The target was a DUF6593 domain-containing protein from Agaricomycetes.

Target sequence: MPNTSIVLYQFGVDPFNARYEDAEGRPAFTLSLAAEAPNLVIRLARDVTWAQLHPAIMGPANAFFYFGPRNAAGYIVYGNNRVNVPMPYLTRQQREGSQSRYFTTQSGKVYKWRIASQQMECTDGRNTVATWEQGSPDEEVDARLTIKSHGLPIITEIVTTLILNRMARELNW

Starting minibinder: MKKYSKKELDEFSEVLERAKKDPKYKKAFNDLLIEAHEKKKINVDLTNMDEMYDFTVDLGKKALKAIKEKEKK

All structures and outcomes here were computed, and none was confirmed by experiment.

The first step, K26E+M49K, ranked worse than the starting design. It reversed a charge in the binder's second helix and put a charge in place of a hydrophobic side chain in the third. Neither design was placed reliably on the target, so contacts could not explain the difference.

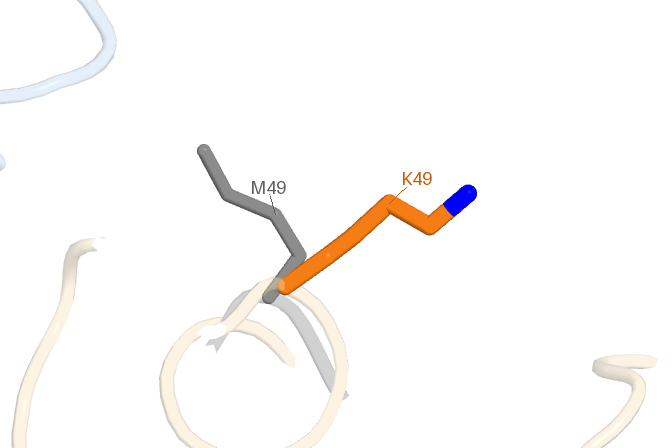
M49K, with the old binder laid onto the new pose, the old side chain gray and the new one orange; target residues, otherwise blue, are too distant to be drawn. Only one of the repeated predictions is pictured each time, with dashes for its possible hydrogen bonds; the discussion ignores those that don't recur across predictions.

E38D+I42V also scored below the start. Each mutation shortened a side chain while keeping its character, one acidic in helix 2 and the other hydrophobic in the following loop. The binder's position remained uncertain.

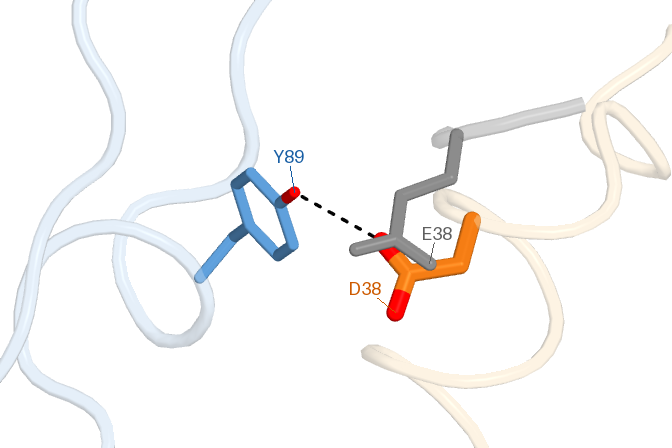
E38D, shown with target Y89.

I42F came out behind in the prediction. A large aromatic ring in the binder's loop did no more to settle the pose than the smaller valine had, and the start remained the parent sequence.

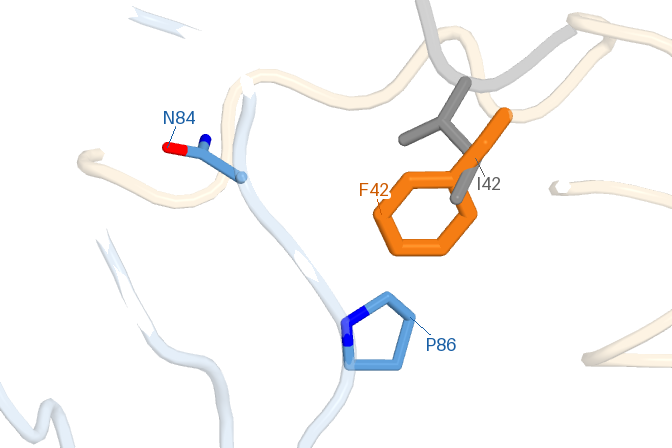
I42F, shown with target N84 and P86.

With H37L+D45S, the design ranked worse. This step made a helix 2 position more hydrophobic and removed a negative charge from the loop, but yielded no dependable interface to interpret.

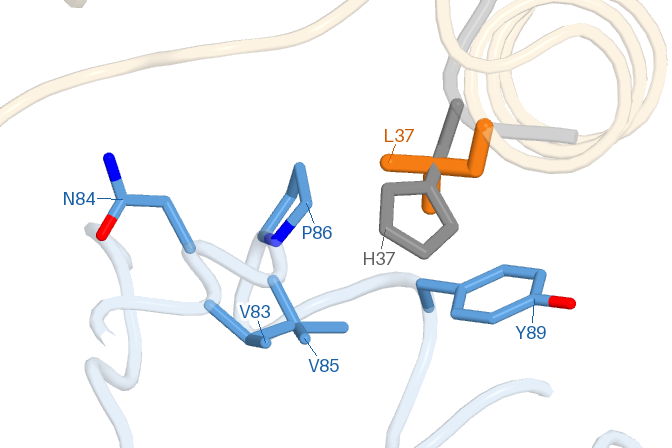
H37L, shown with target V83, N84, V85, P86 and Y89.

L46I+F55L scored far above the start and became the parent sequence. The binder now took a defined position, with I46 in its loop resting against target Y66, Y75 and N84, while L55 in helix 3 only grazed target Y75. Isoleucine branches closer to the backbone than leucine and may have fitted better against the two tyrosines, which lie on target strands. Removing the phenylalanine ring could also have changed how the binder's helices packed, so neither mutation could take the credit alone.

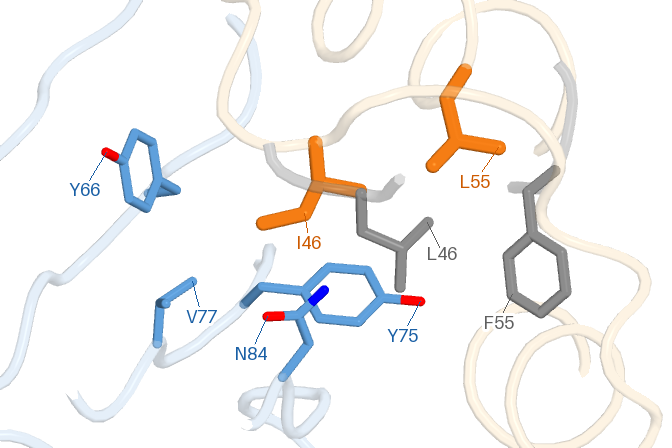
L46I+F55L, shown with target Y66, Y75, V77 and N84.

Against this new parent sequence, L16I+E38D ranked far worse. L16 in helix 1 had lain against target R70 and A72, and E38 had made slight contact with target Y89. Although both mutations were chemically conservative, the variant had no reliable placement. Altered branching at 16 or shorter reach at 38 could have been responsible.

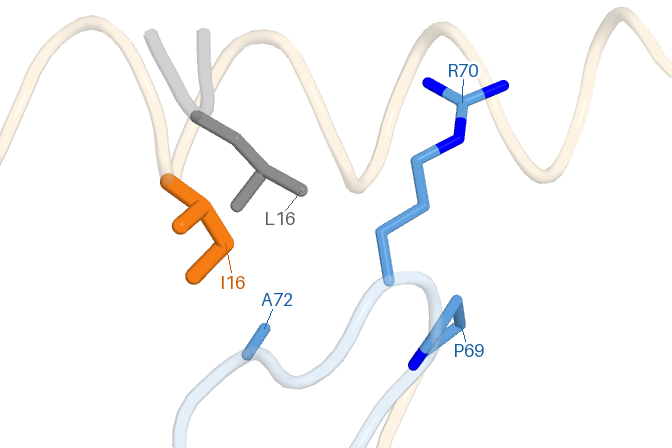
L16I, shown with target P69, R70 and A72.

I46L+T47V was computed to be strongly unfavorable. In the parent sequence both loop residues met target Y66, with I46 also reaching Y75 and N84; after the change, the pose became uncertain. This was consistent with a preference for isoleucine at 46, though the loss of the threonine hydroxyl at 47 kept it from being a clean test.

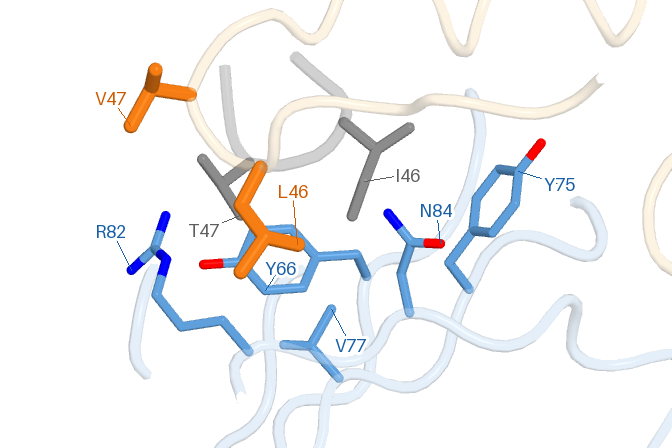
I46L+T47V, shown with target Y66, Y75, V77, R82 and N84.

I42F, now tried on the L46I+F55L background, came out far behind. Binder I42 had only brushed target Y75, yet with phenylalanine the model could no longer place the binder with confidence. So slight a contact did not explain the drop, although the ring may have disturbed the loop that carried I46.

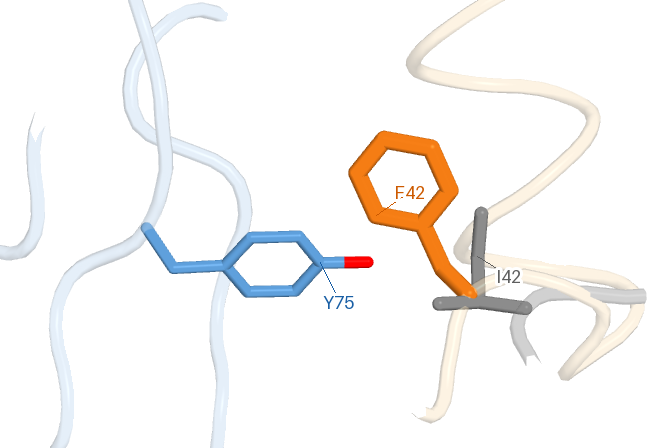
I42F, with the variant laid onto the parent sequence's pose beside target Y75.

M49T+D50I made the design much less likely to bind, by the model. M49 in helix 3 had nestled among target A35, A37, P38 and V41 and formed a backbone hydrogen bond to N39, whereas T49 contacted target P69 instead. D50 had lightly touched target P38, and I50 found no consistent partner. The short, polar threonine probably could not cover the nonpolar patch that methionine reached, but replacing the charge at 50 may also have mattered.

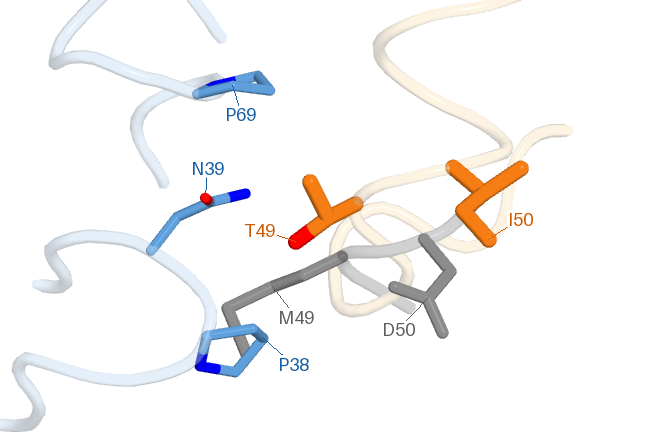
M49T+D50I, with the old binder laid onto the new pose and target P38, N39 and P69 drawn.

F12Y scored far below the parent sequence. F12 in helix 1 had packed against target P69, while the tyrosine held no steady target contact; elsewhere, binder L33 gained a contact with target G74. Aromatic rings often pair well with proline, and the added hydroxyl may have been hard to accommodate there, shifting the binder.

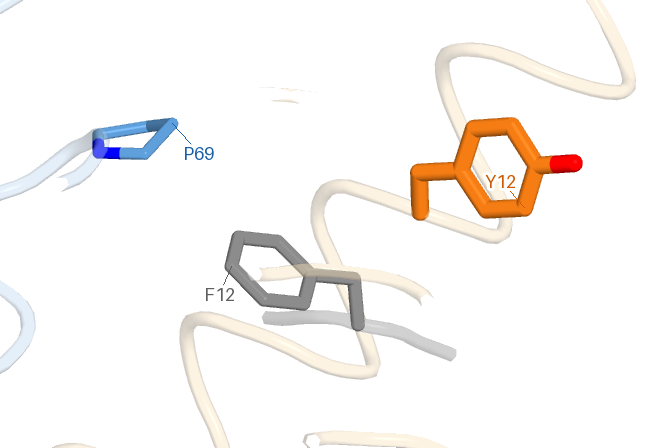
F12Y, shown with target P69.

S13E+T47W ranked far worse. In helix 1, the hydrogen bond from S13 to target R70 became a salt bridge, and in the loop, W47 lay against target Y66 as threonine had. These reasonable-looking contacts did not account for the result. Both side chains grew, so crowding was possible, but their effects could not be separated.

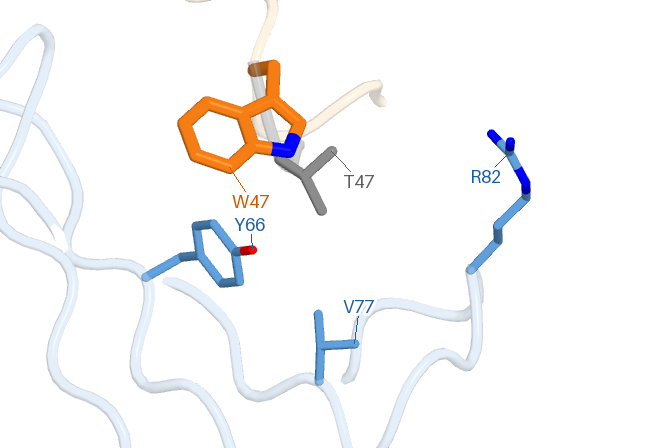
T47W, shown with target Y66, V77 and R82.

The single mutation S13G came out far behind in the prediction. Glycine lost the hydrogen bond to target R70 and kept only a glancing contact. Binder K26 also lost its packing and hydrogen bond with target W173, so the effect extended across the interface. The missing hydroxyl and glycine's tendency to loosen a helix were both plausible causes.

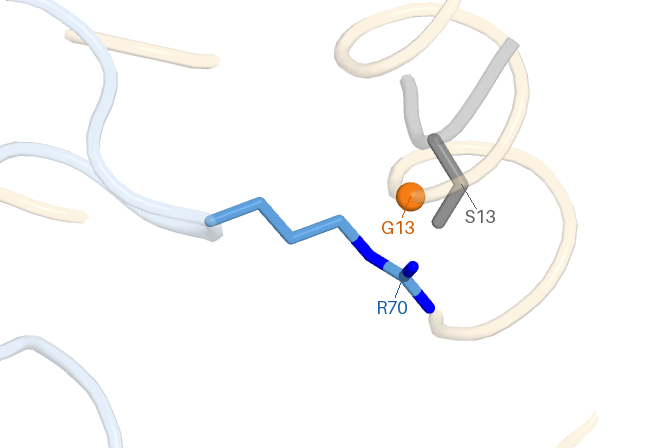
S13G, with the old binder laid onto the new pose beside target R70.

I46N was computed to be highly unfavorable. Where isoleucine had fitted against target Y66, Y75 and N84, asparagine left the binder without a dependable pose. A polar amide was probably a poor substitute for hydrocarbon against the two aromatic rings. Because this mutation came alone, it showed that position 46 itself mattered to the prediction.

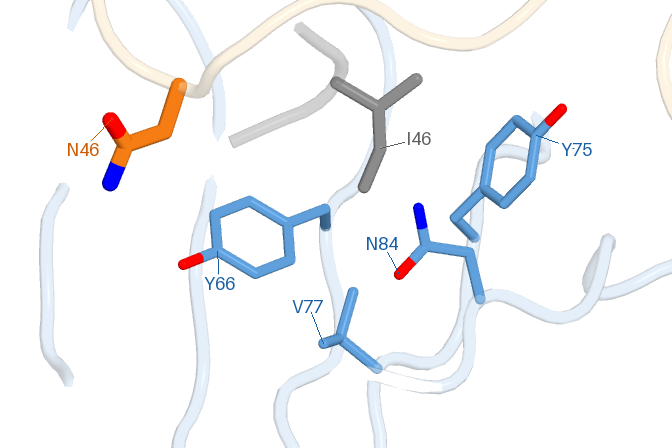
I46N, with the variant laid onto the parent sequence's pose and target Y66, Y75, V77 and N84 drawn.

K26L+Y53K ranked far below the parent sequence. K26 in helix 2 had formed a salt bridge with target E96, leaned on W173 and hydrogen-bonded to that residue's backbone. Y53 in helix 3 had covered target N39 and P69. The variant's placement was unresolved. Leucine could not supply lysine's polar interactions, and lysine lacked tyrosine's flat ring, so either loss may have contributed.

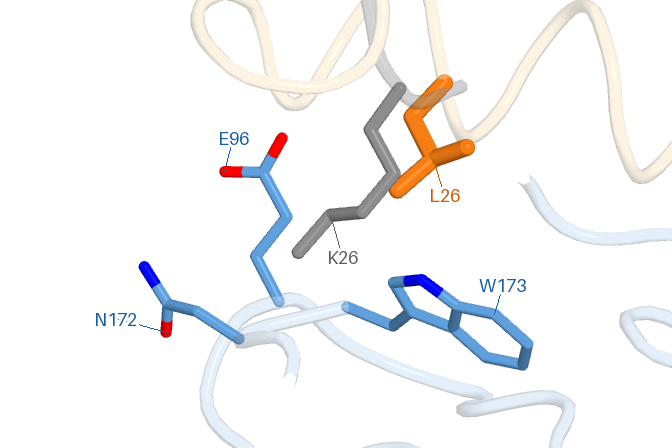
K26L, shown with target E96, N172 and W173.

H37Y came out ahead and was carried forward with L46I+F55L in the parent sequence. In helix 2, histidine had hydrogen-bonded to target Y75 and the backbone of N84 while packing against Y75 and P86. Tyrosine gave up those hydrogen bonds and lay across target V85, P86 and Y89, a largely nonpolar surface that may have suited the larger ring. Gains elsewhere could also have helped: binder K20 made a backbone hydrogen bond to target N172, binder K26 hydrogen-bonded to the same residue, and binder V44 met target Y75.

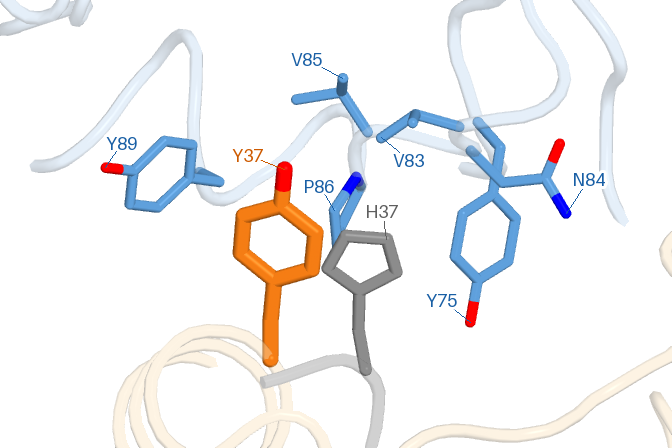
H37Y, shown with target Y75, V83, N84, V85, P86 and Y89.

On the updated parent sequence, I42F ranked far worse. The faint contacts of I42 with target Y75 and P86 gave way to no persistent contact at all. Binder T47 also came off target Y66, and binder K26 lost a hydrogen bond to target N172. The ring appeared to unsettle other parts of the interface while adding nothing of its own.

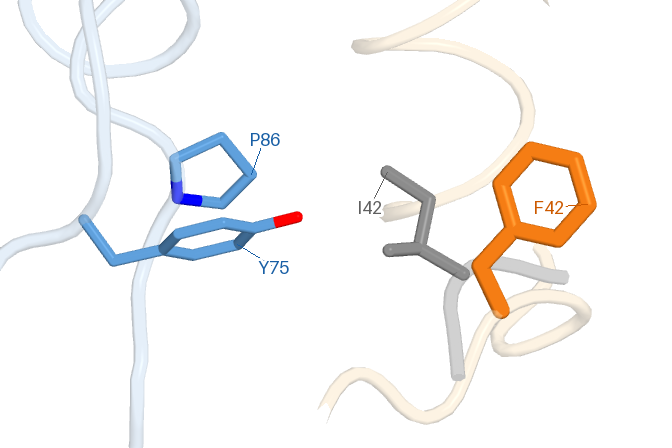
I42F, shown with target Y75 and P86.

I42F+M52I scored far below the parent sequence as well. M52 in helix 3 had spanned target P69 and Y75, and I42 had skimmed Y75 and P86, but the variant could not be positioned reliably. Since I42F was already strongly unfavorable alone, this step said little about isoleucine at 52.

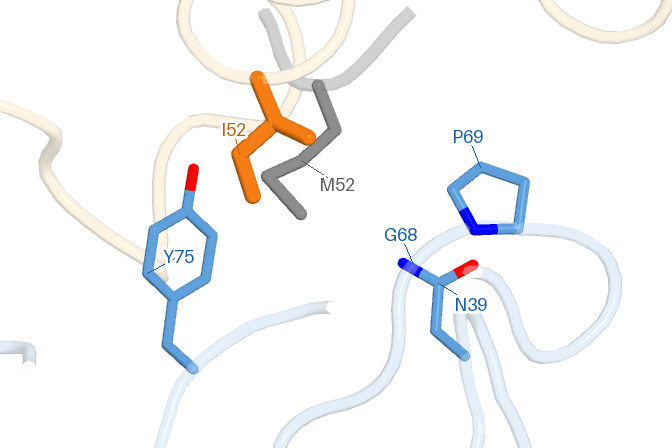
M52I, shown with target N39, G68, P69 and Y75.

The best design overall was H37Y+L46I+F55L, which ranked far better than the start and had a confidently predicted interface.

Final sequence: MKKYSKKELDEFSEVLERAKKDPKYKKAFNDLLIEAYEKKKINVDITNMDEMYDLTVDLGKKALKAIKEKEKK

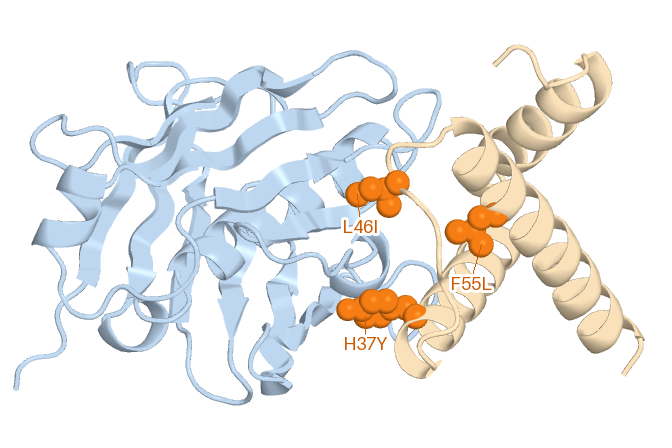
The whole final complex, with the target pale blue, the binder pale orange and the side chains of H37Y+L46I+F55L as orange spheres.

For this target, the predictions favored closely fitted hydrophobic packing on three patches. At target Y66 and Y75, they favored isoleucine at binder position 46, flanked by V44 and T47; L55 accompanied it but was never tested alone. Around target P69, the binder used F12, M49, M52 and Y53, with the clearest evidence for a ring without a hydroxyl at 12. Along target V85 to Y89, tyrosine ranked above histidine at binder position 37, with L33 and I34 packing nearby.

Polar contacts completed the modelled interface. Serine at binder position 13 hydrogen-bonded to target R70 and was preferred to glycine. Lysine at 26 reached target N172 and W173 despite lying near the like charge of R101, though it was only ever mutated in pairs.

The predictions argued most directly against phenylalanine at binder position 42, which was unfavorable on every background, and against asparagine at 46, tyrosine at 12 and glycine at 13. They also gave reason to test conservative mutations singly, since similar chemistry or a slight target contact did not make a position safe to change.